Side-chain substitutions in a nanobody modelled against a CopG family regulator

The target is a bacterial CopG family transcriptional regulator, or one domain of it: MSDKRLGVIGIVVENRDAVPQVNQVLSNHASMIIGRMGLPYRQKDLAVIALIVDGNTDELGALTGKLGNISGVTVKSALTKGS

The starting nanobody, numbered sequentially along its chain, is: QVQLQESGGGLVAAGGSLRLSCAASGNVSSIKVSGWYRQAPGKERELVASITRDGRTGYADSVKGRFTISRDNAKNTVYLAMASLKPEDTAVYYCAAAPIPSLFLEYWDELEVDYWGQGTQVTVSS

Co-folded model of the target and the binder:
Amino acid sequence: MSDKRLGVIGIVVENRDAVPQVNQVLSNHASMIIGRMGLPYRQKDLAVIALIVDGNTDELGALTGKLGNISGVTVKSALTKGS
Amino acid sequence: QVQLQESGGGLVAAGGSLRLSCAASGNVSSIKVSGWYRQAPGKERELVASITRDGRTGYADSVKGRFTISRDNAKNTVYLAMASLKPEDTAVYYCAAAPIPSLFLEYWDELEVDYWGQGTQVTVSS
């Protein structure tokens, strides 16, 4: 099966203080990120970040793992199967 | 690491024109989107215009038809040409950049900005 995956990653940041740490992780993985959308939800001190990604499973695993280790950050993905 | 430096701000009469410049240095090849934000006293910082490396642009409704964003890839410089200036355009203007393209240029939120300039004052007298 192909190691490459195309898809989306959703990131919910429940503490806006974590946003700089999240963005540093994203910047370190910028080559596999096709696009980003950030949406503040200021009423609850939340931010939502959506990514379109195209990367191999090791790169995607590293990205999602690093994001998930940040306190107050929830990460979910929907990716293609290998072909 | 990227550094951004604005220039071109100043005092101008209503109806006048200015051109702002933003020179990028450091790892400039990593930049995928650049733009301008502004902040008037007592207001939140707002997007003015954005541009991608390949030249796609977005504008806030309040400046459409009056402002033009452009870039010179050889100089690693982004410009904001401002015409028909109004007192309401008075603000500190900030250059902004990121290494990740925005999905929606007209709504490029500052959550998506990695690098900021120091700001340059634009004052439009009535």

All structures and effects described here come from computation, not from experiment.

The starting nanobody is the initial template, and the first mutant carries Ile100→Tyr and Asp114→Met, both in CDR3. Ile100 lies against the target's Leu26, Ala30, Ile33 and Arg36, while Asp114 hydrogen-bonds to its Ser27 and forms a salt bridge with its Arg36. The mutant is predicted to bind far worse and is set aside. It has no reliable modelled position, but tyrosine may be too large for the isoleucine's site, and methionine cannot pair with a positive charge.

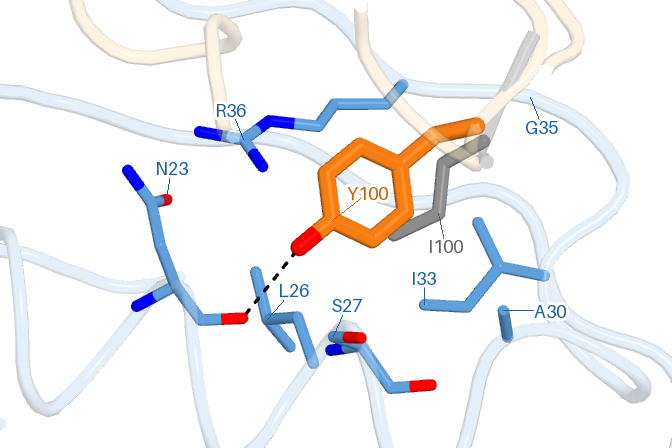
Ile100→Tyr near the target's Leu26, Ala30, Ile33 and Arg36, with the old side chain gray, the new one orange and target residues blue. Throughout, dashed lines are the polar contacts of just the one model drawn; only those that persist from model to model count as bonds in the text.

The next mutant combines Ile100→Glu with Ser102→Glu, replacing the same isoleucine and a CDR3 serine that only grazes the target's Arg36. Predicted affinity falls steeply, and the template stands. The complex cannot be modelled with confidence. Burying a carboxylate among nonpolar groups at position 100 is probably costly, even with an arginine nearby.

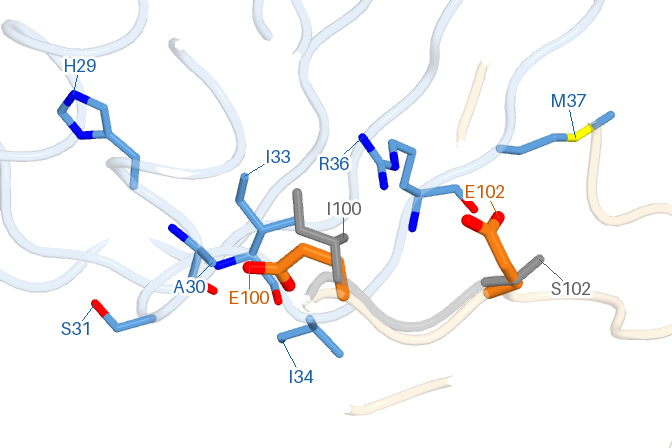
Ile100→Glu and Ser102→Glu, laid onto the template's pose, near the target's Ala30, Ile33 and Arg36.

Leu111→Glu and Glu112→Thr alter neighbors in CDR3. Leu111 covers the target's Val19, Gly38 to Pro40 and Ala47, and its backbone bonds to Asn23. Glu112 runs along target residues Arg36 to Gly38, hydrogen-bonding to both. The pair is predicted to diminish binding and is not kept. Glu111 forms salt bridges with the target's Arg16 and Arg42, but the leucine's packing disappears, Thr112 merely rests against Arg36, and the nanobody's Asp114 loses its salt bridge. The new charge pairs apparently do not repay these losses.

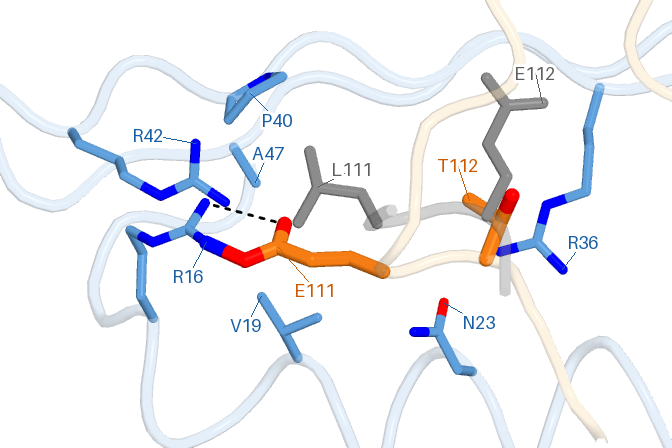
Leu111→Glu and Glu112→Thr with the target's Arg16, Val19, Arg36 and Arg42.

In another CDR3 mutant, Pro99→Lys replaces a residue resting on the target's Ser27, and Val113→Ala shortens one that brushes its Asn23. This mutant is inferior by the score, so the template is unchanged. Lys99 adds hydrogen bonds to Ser27, but Ala113 makes no lasting contact and the nanobody's Leu111 loses touch with target residues Gly38 to Pro40. Either substitution may have disturbed the shape of the loop.

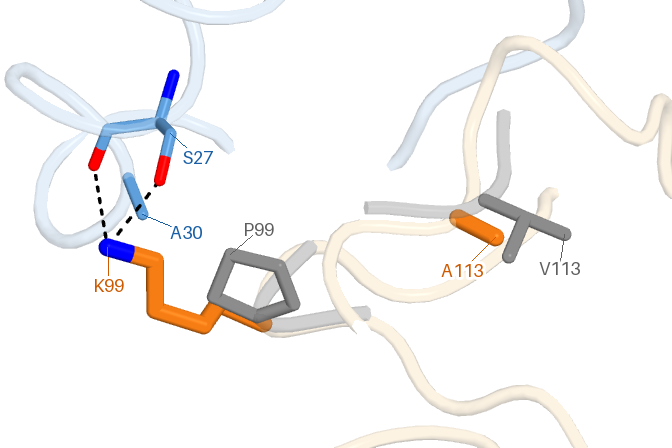
Pro99→Lys and Val113→Ala beside the target's Ser27 and Ala30.

Leu103→Ala is then paired with Leu111→Ile. Leu111 occupies the patch around the target's Val19 and Pro40. Leu103, also in CDR3, lies over the target's Gly35, Arg36, Met37 and Ile52, with a main-chain hydrogen bond to Arg36. Predicted affinity decreases, and both leucines stay. Ile111 preserves most of the old contacts, missing only the target's Ala47, whereas Ala103 keeps nothing but the main-chain bond. The lost nonpolar surface at 103 is the likelier cause, though it is not tested alone.

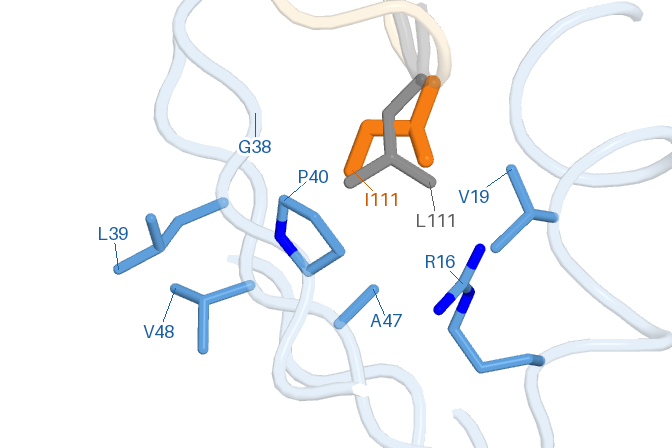
Leu111→Ile among the target's Val19, Leu39, Pro40 and Ala47.

The following mutant has Pro101→Thr and Leu111→Phe, the latter again in the Val19 patch of the target. Pro101, in CDR3, touches the target's Ile34 and bonds to Arg36 backbone to backbone. It is predicted to bind much worse and is dropped. No dependable binding mode emerges. Removing the proline may loosen the segment that follows the target's strand, or the phenyl ring may fit poorly.

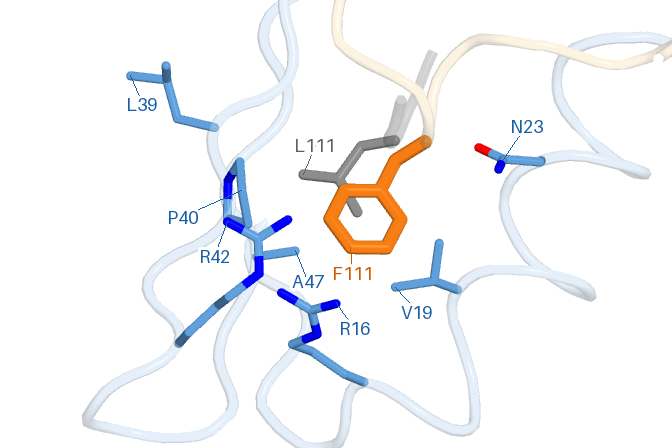
Leu111→Phe near the target's Val19, Asn23, Leu39 and Pro40.

Ser102→Asn and Phe104→Asn place two amides in CDR3, where the serine skims the target's Arg36 and the phenylalanine leans on its Met37. Together they are predicted to boost binding, and the mutant becomes the template. Asn102 hydrogen-bonds to Arg36, while Asn104 keeps the Met37 contact and bonds to the backbone of the target's Gly38. The loop also resettles: Pro99, Pro101 and Tyr107 gain contacts with the target's Ala30, Gly35 and Pro40, respectively, while Leu103, Asp109 and Leu111 give some up. Amides probably suit the exposed polar groups along this strand, although their separate contributions are unknown.

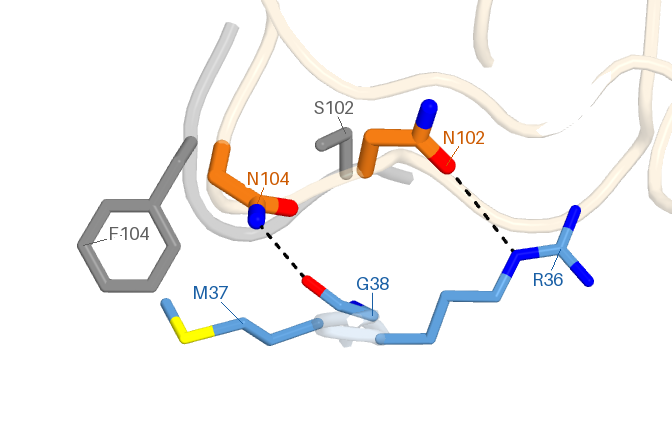
Ser102→Asn and Phe104→Asn beside the target's Arg36, Met37 and Gly38.

On this template, Val33→Phe is combined with Leu111→Asp. Val33, in CDR1, has no stable contact with the target, and Leu111 now touches only its Val19. Predicted affinity is essentially unchanged, and the template is retained. Phe33 stays clear of the interface and Asp111 bonds through its backbone to the target's Asn23, while the nanobody's Asn104 loses its contacts and Glu112 a hydrogen bond. Position 111 may tolerate a charge here because the leucine has little packing left to lose.

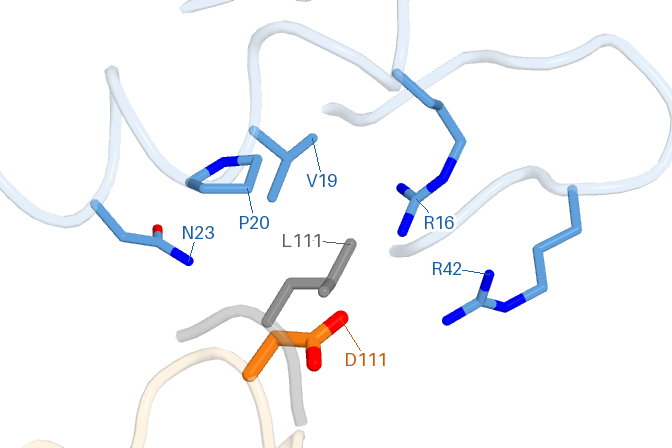
Leu111→Asp near the target's Arg16, Val19 and Asn23.

Ala98→Lys and Tyr107→Ala change a CDR3 alanine in marginal contact with the target's Arg36 and the tyrosine resting on its Pro40. The mutant is far inferior by the score and is discarded. Its placement is uncertain. Lysine could be repelled by the arginine, and alanine removes a ring well suited to lying against proline.

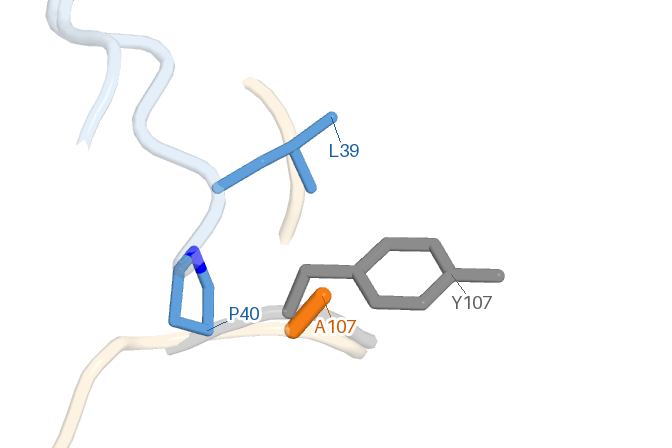
Tyr107→Ala beside the target's Leu39 and Pro40.

Tyr107→Asn next accompanies Glu112→Asp. The tyrosine contacts the target's Pro40, and the glutamate now holds its Arg36 through packing, a hydrogen bond and a salt bridge. Predicted affinity drops sharply, leaving the template in place. The model finds no convincing arrangement. Aspartate preserves the charge but may fall short of the arginine, and the ring at 107 is again missing.

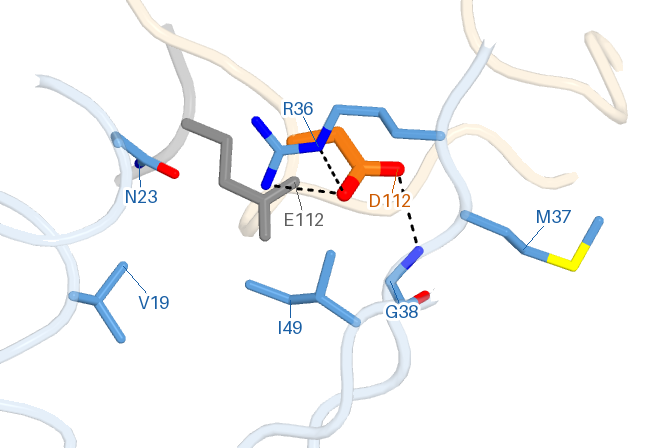
Glu112→Asp near the target's Asn23, Arg36, Met37 and Gly38.

Ile100→Glu returns, this time with Leu103→Phe. The isoleucine sits among the target's Leu26, Ala30, Ile33, Gly35 and Arg36, and the leucine spans its Gly35 to Met37. The combination is predicted to diminish binding greatly and is not adopted. As before with Glu100, no trustworthy complex results, which is consistent with a site that disfavors charge, though Phe103 may share the blame.

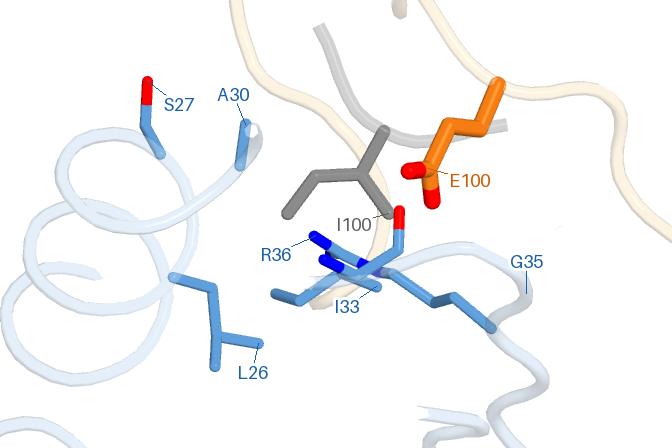
Ile100→Glu among the target's Leu26, Ala30, Ile33 and Arg36.

With Asn102→Leu and Trp108→Phe, the substitutions fall on the amide bonded to the target's Arg36 and on a CDR3 tryptophan that scarcely reaches that residue. This mutant is predicted to bind far worse, and the template remains. Its contacts cannot be assigned reliably. A leucine side chain cannot make the hydrogen bond, and the tryptophan might be supporting the loop from within.

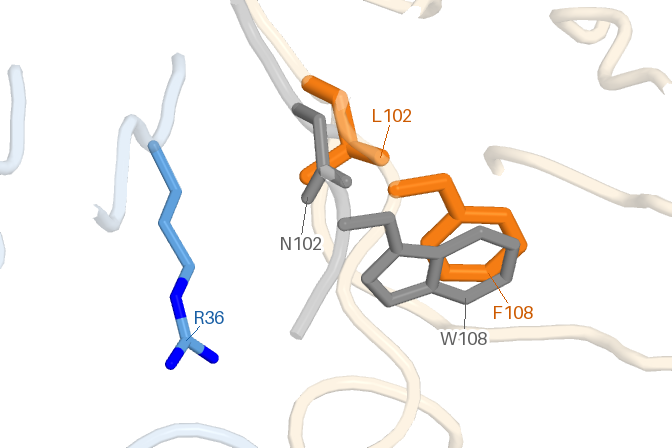
Asn102→Leu and Trp108→Phe with the target's Arg36.

Val33→Phe is now joined by Leu105→Pro in CDR3. Neither original residue makes a persistent contact with the target. Predicted affinity increases greatly, and both substitutions pass into a new template. The new side chains also stay off the target, although the nanobody's Ile100 gains a backbone hydrogen bond to the target's Arg36. The contacts hardly explain so large an effect. Proline may stiffen CDR3 in its bound shape, but it is never tested without Phe33, whose earlier appearance beside Asp111 brought no net change.

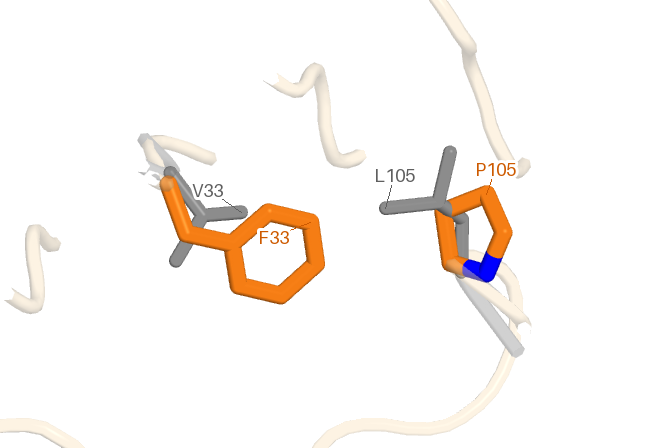
Val33→Phe and Leu105→Pro, with no target residue close enough to be drawn.

Leu103→Phe and Val113→Phe introduce rings in place of the leucine over the target's Gly35 to Met37 and the valine at the edge of its Asn23. By the score the mutant is greatly inferior, and it is rejected. It cannot be placed on the target with confidence. Both mutants containing Phe103 fare badly, which suggests crowding against the strand, though each carries a second substitution.

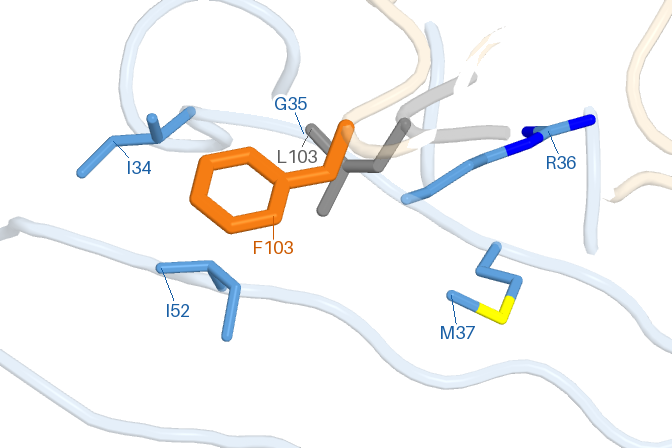
Leu103→Phe near the target's Gly35, Arg36, Met37 and Ile52.

Asn104→Phe restores a starting residue, alongside Tyr107→Lys. Asn104 touches the target's Met37 and bonds to its Gly38, and Tyr107 now covers its Gly38 to Pro40. Predicted affinity decreases steeply, so neither is carried forward. Phe104 keeps only the Met37 contact, and Lys107 leaves the surface. The nanobody's Leu111 regains a bond to the target's Asn23, but Ile100 and Asn102 lose their hydrogen bonds to the target's Arg36, and Asp109 loses a salt bridge to its Arg16. The amide and the ring may together hold the loop in position.

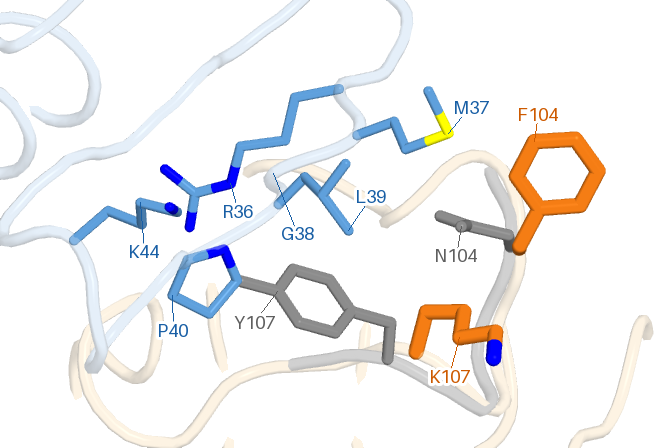
Asn104→Phe and Tyr107→Lys near the target's Met37, Gly38, Leu39 and Pro40.

Ile100→Phe and Asn104→Val replace the isoleucine nestled by the target's Leu26, Ala30 and Ile33 and the amide bonded to its Gly38. The mutant is predicted to bind much worse and is not retained. The model leaves its position unresolved. Like tyrosine, phenylalanine may overfill the site at 100, while valine has no side-chain donor for Gly38.

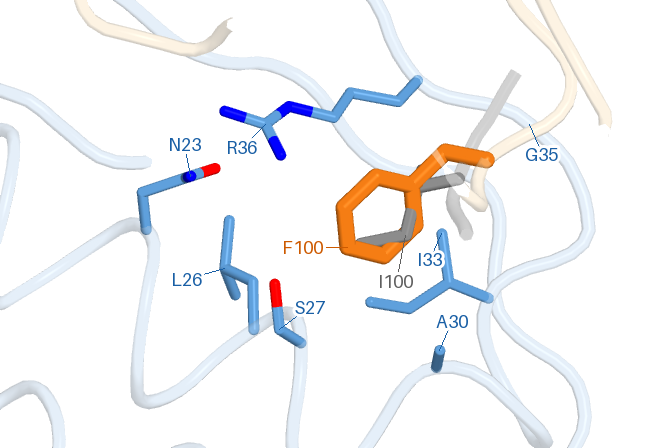
Ile100→Phe among the target's Leu26, Ala30, Ile33 and Arg36.

The best design overall carries Val33→Phe, Ser102→Asn, Phe104→Asn and Leu105→Pro. It has a confidently modelled interface and is predicted to bind far better than the starting nanobody.

Its sequence is: QVQLQESGGGLVAAGGSLRLSCAASGNVSSIKFSGWYRQAPGKERELVASITRDGRTGYADSVKGRFTISRDNAKNTVYLAMASLKPEDTAVYYCAAAPIPNLNPEYWDELEVDYWGQGTQVTVSS

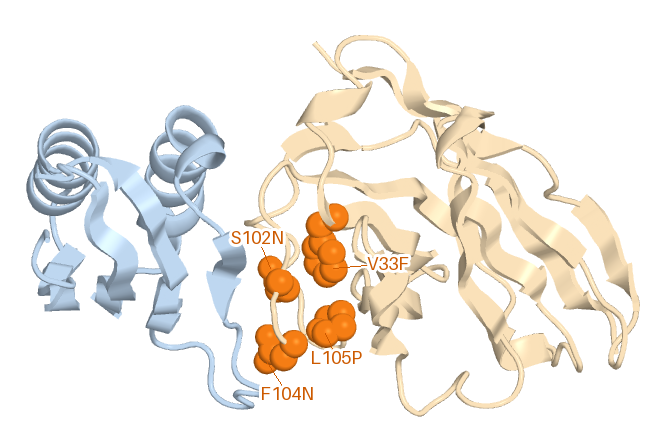
The whole final complex, with the target pale blue, the nanobody pale orange and the side chains that differ from the start as orange spheres.

The predictions favor a CDR3 that follows the target's strand from Ile34 to Met37 and surrounds its Arg36, with backbone hydrogen bonds from Ile100, Pro101 and Leu103, an amide at 102 and a long acidic side chain at 112. They favor medium-sized aliphatic residues at 100, against the target's Leu26, Ala30 and Ile33, and at 103, over its Gly35 to Met37. An amide at 104 suits the backbone of the target's Gly38, and a tyrosine at 107 suits its Pro40. At the margins, Asp109 pairs with the target's Arg16 and Asp114 bonds to its Asn23 and Ser27, while position 111 appears more forgiving once the loop has resettled. Phe33 and Pro105 are favored as a pair without touching the target.

Since every mutant carries paired substitutions, the cautions for single positions are inferences. The predictions disfavor a ring or negative charge at 100, a ring or very small residue at 103, nonpolar replacements for the two asparagines, loss of the tyrosine at 107 and shortening of the glutamate at 112.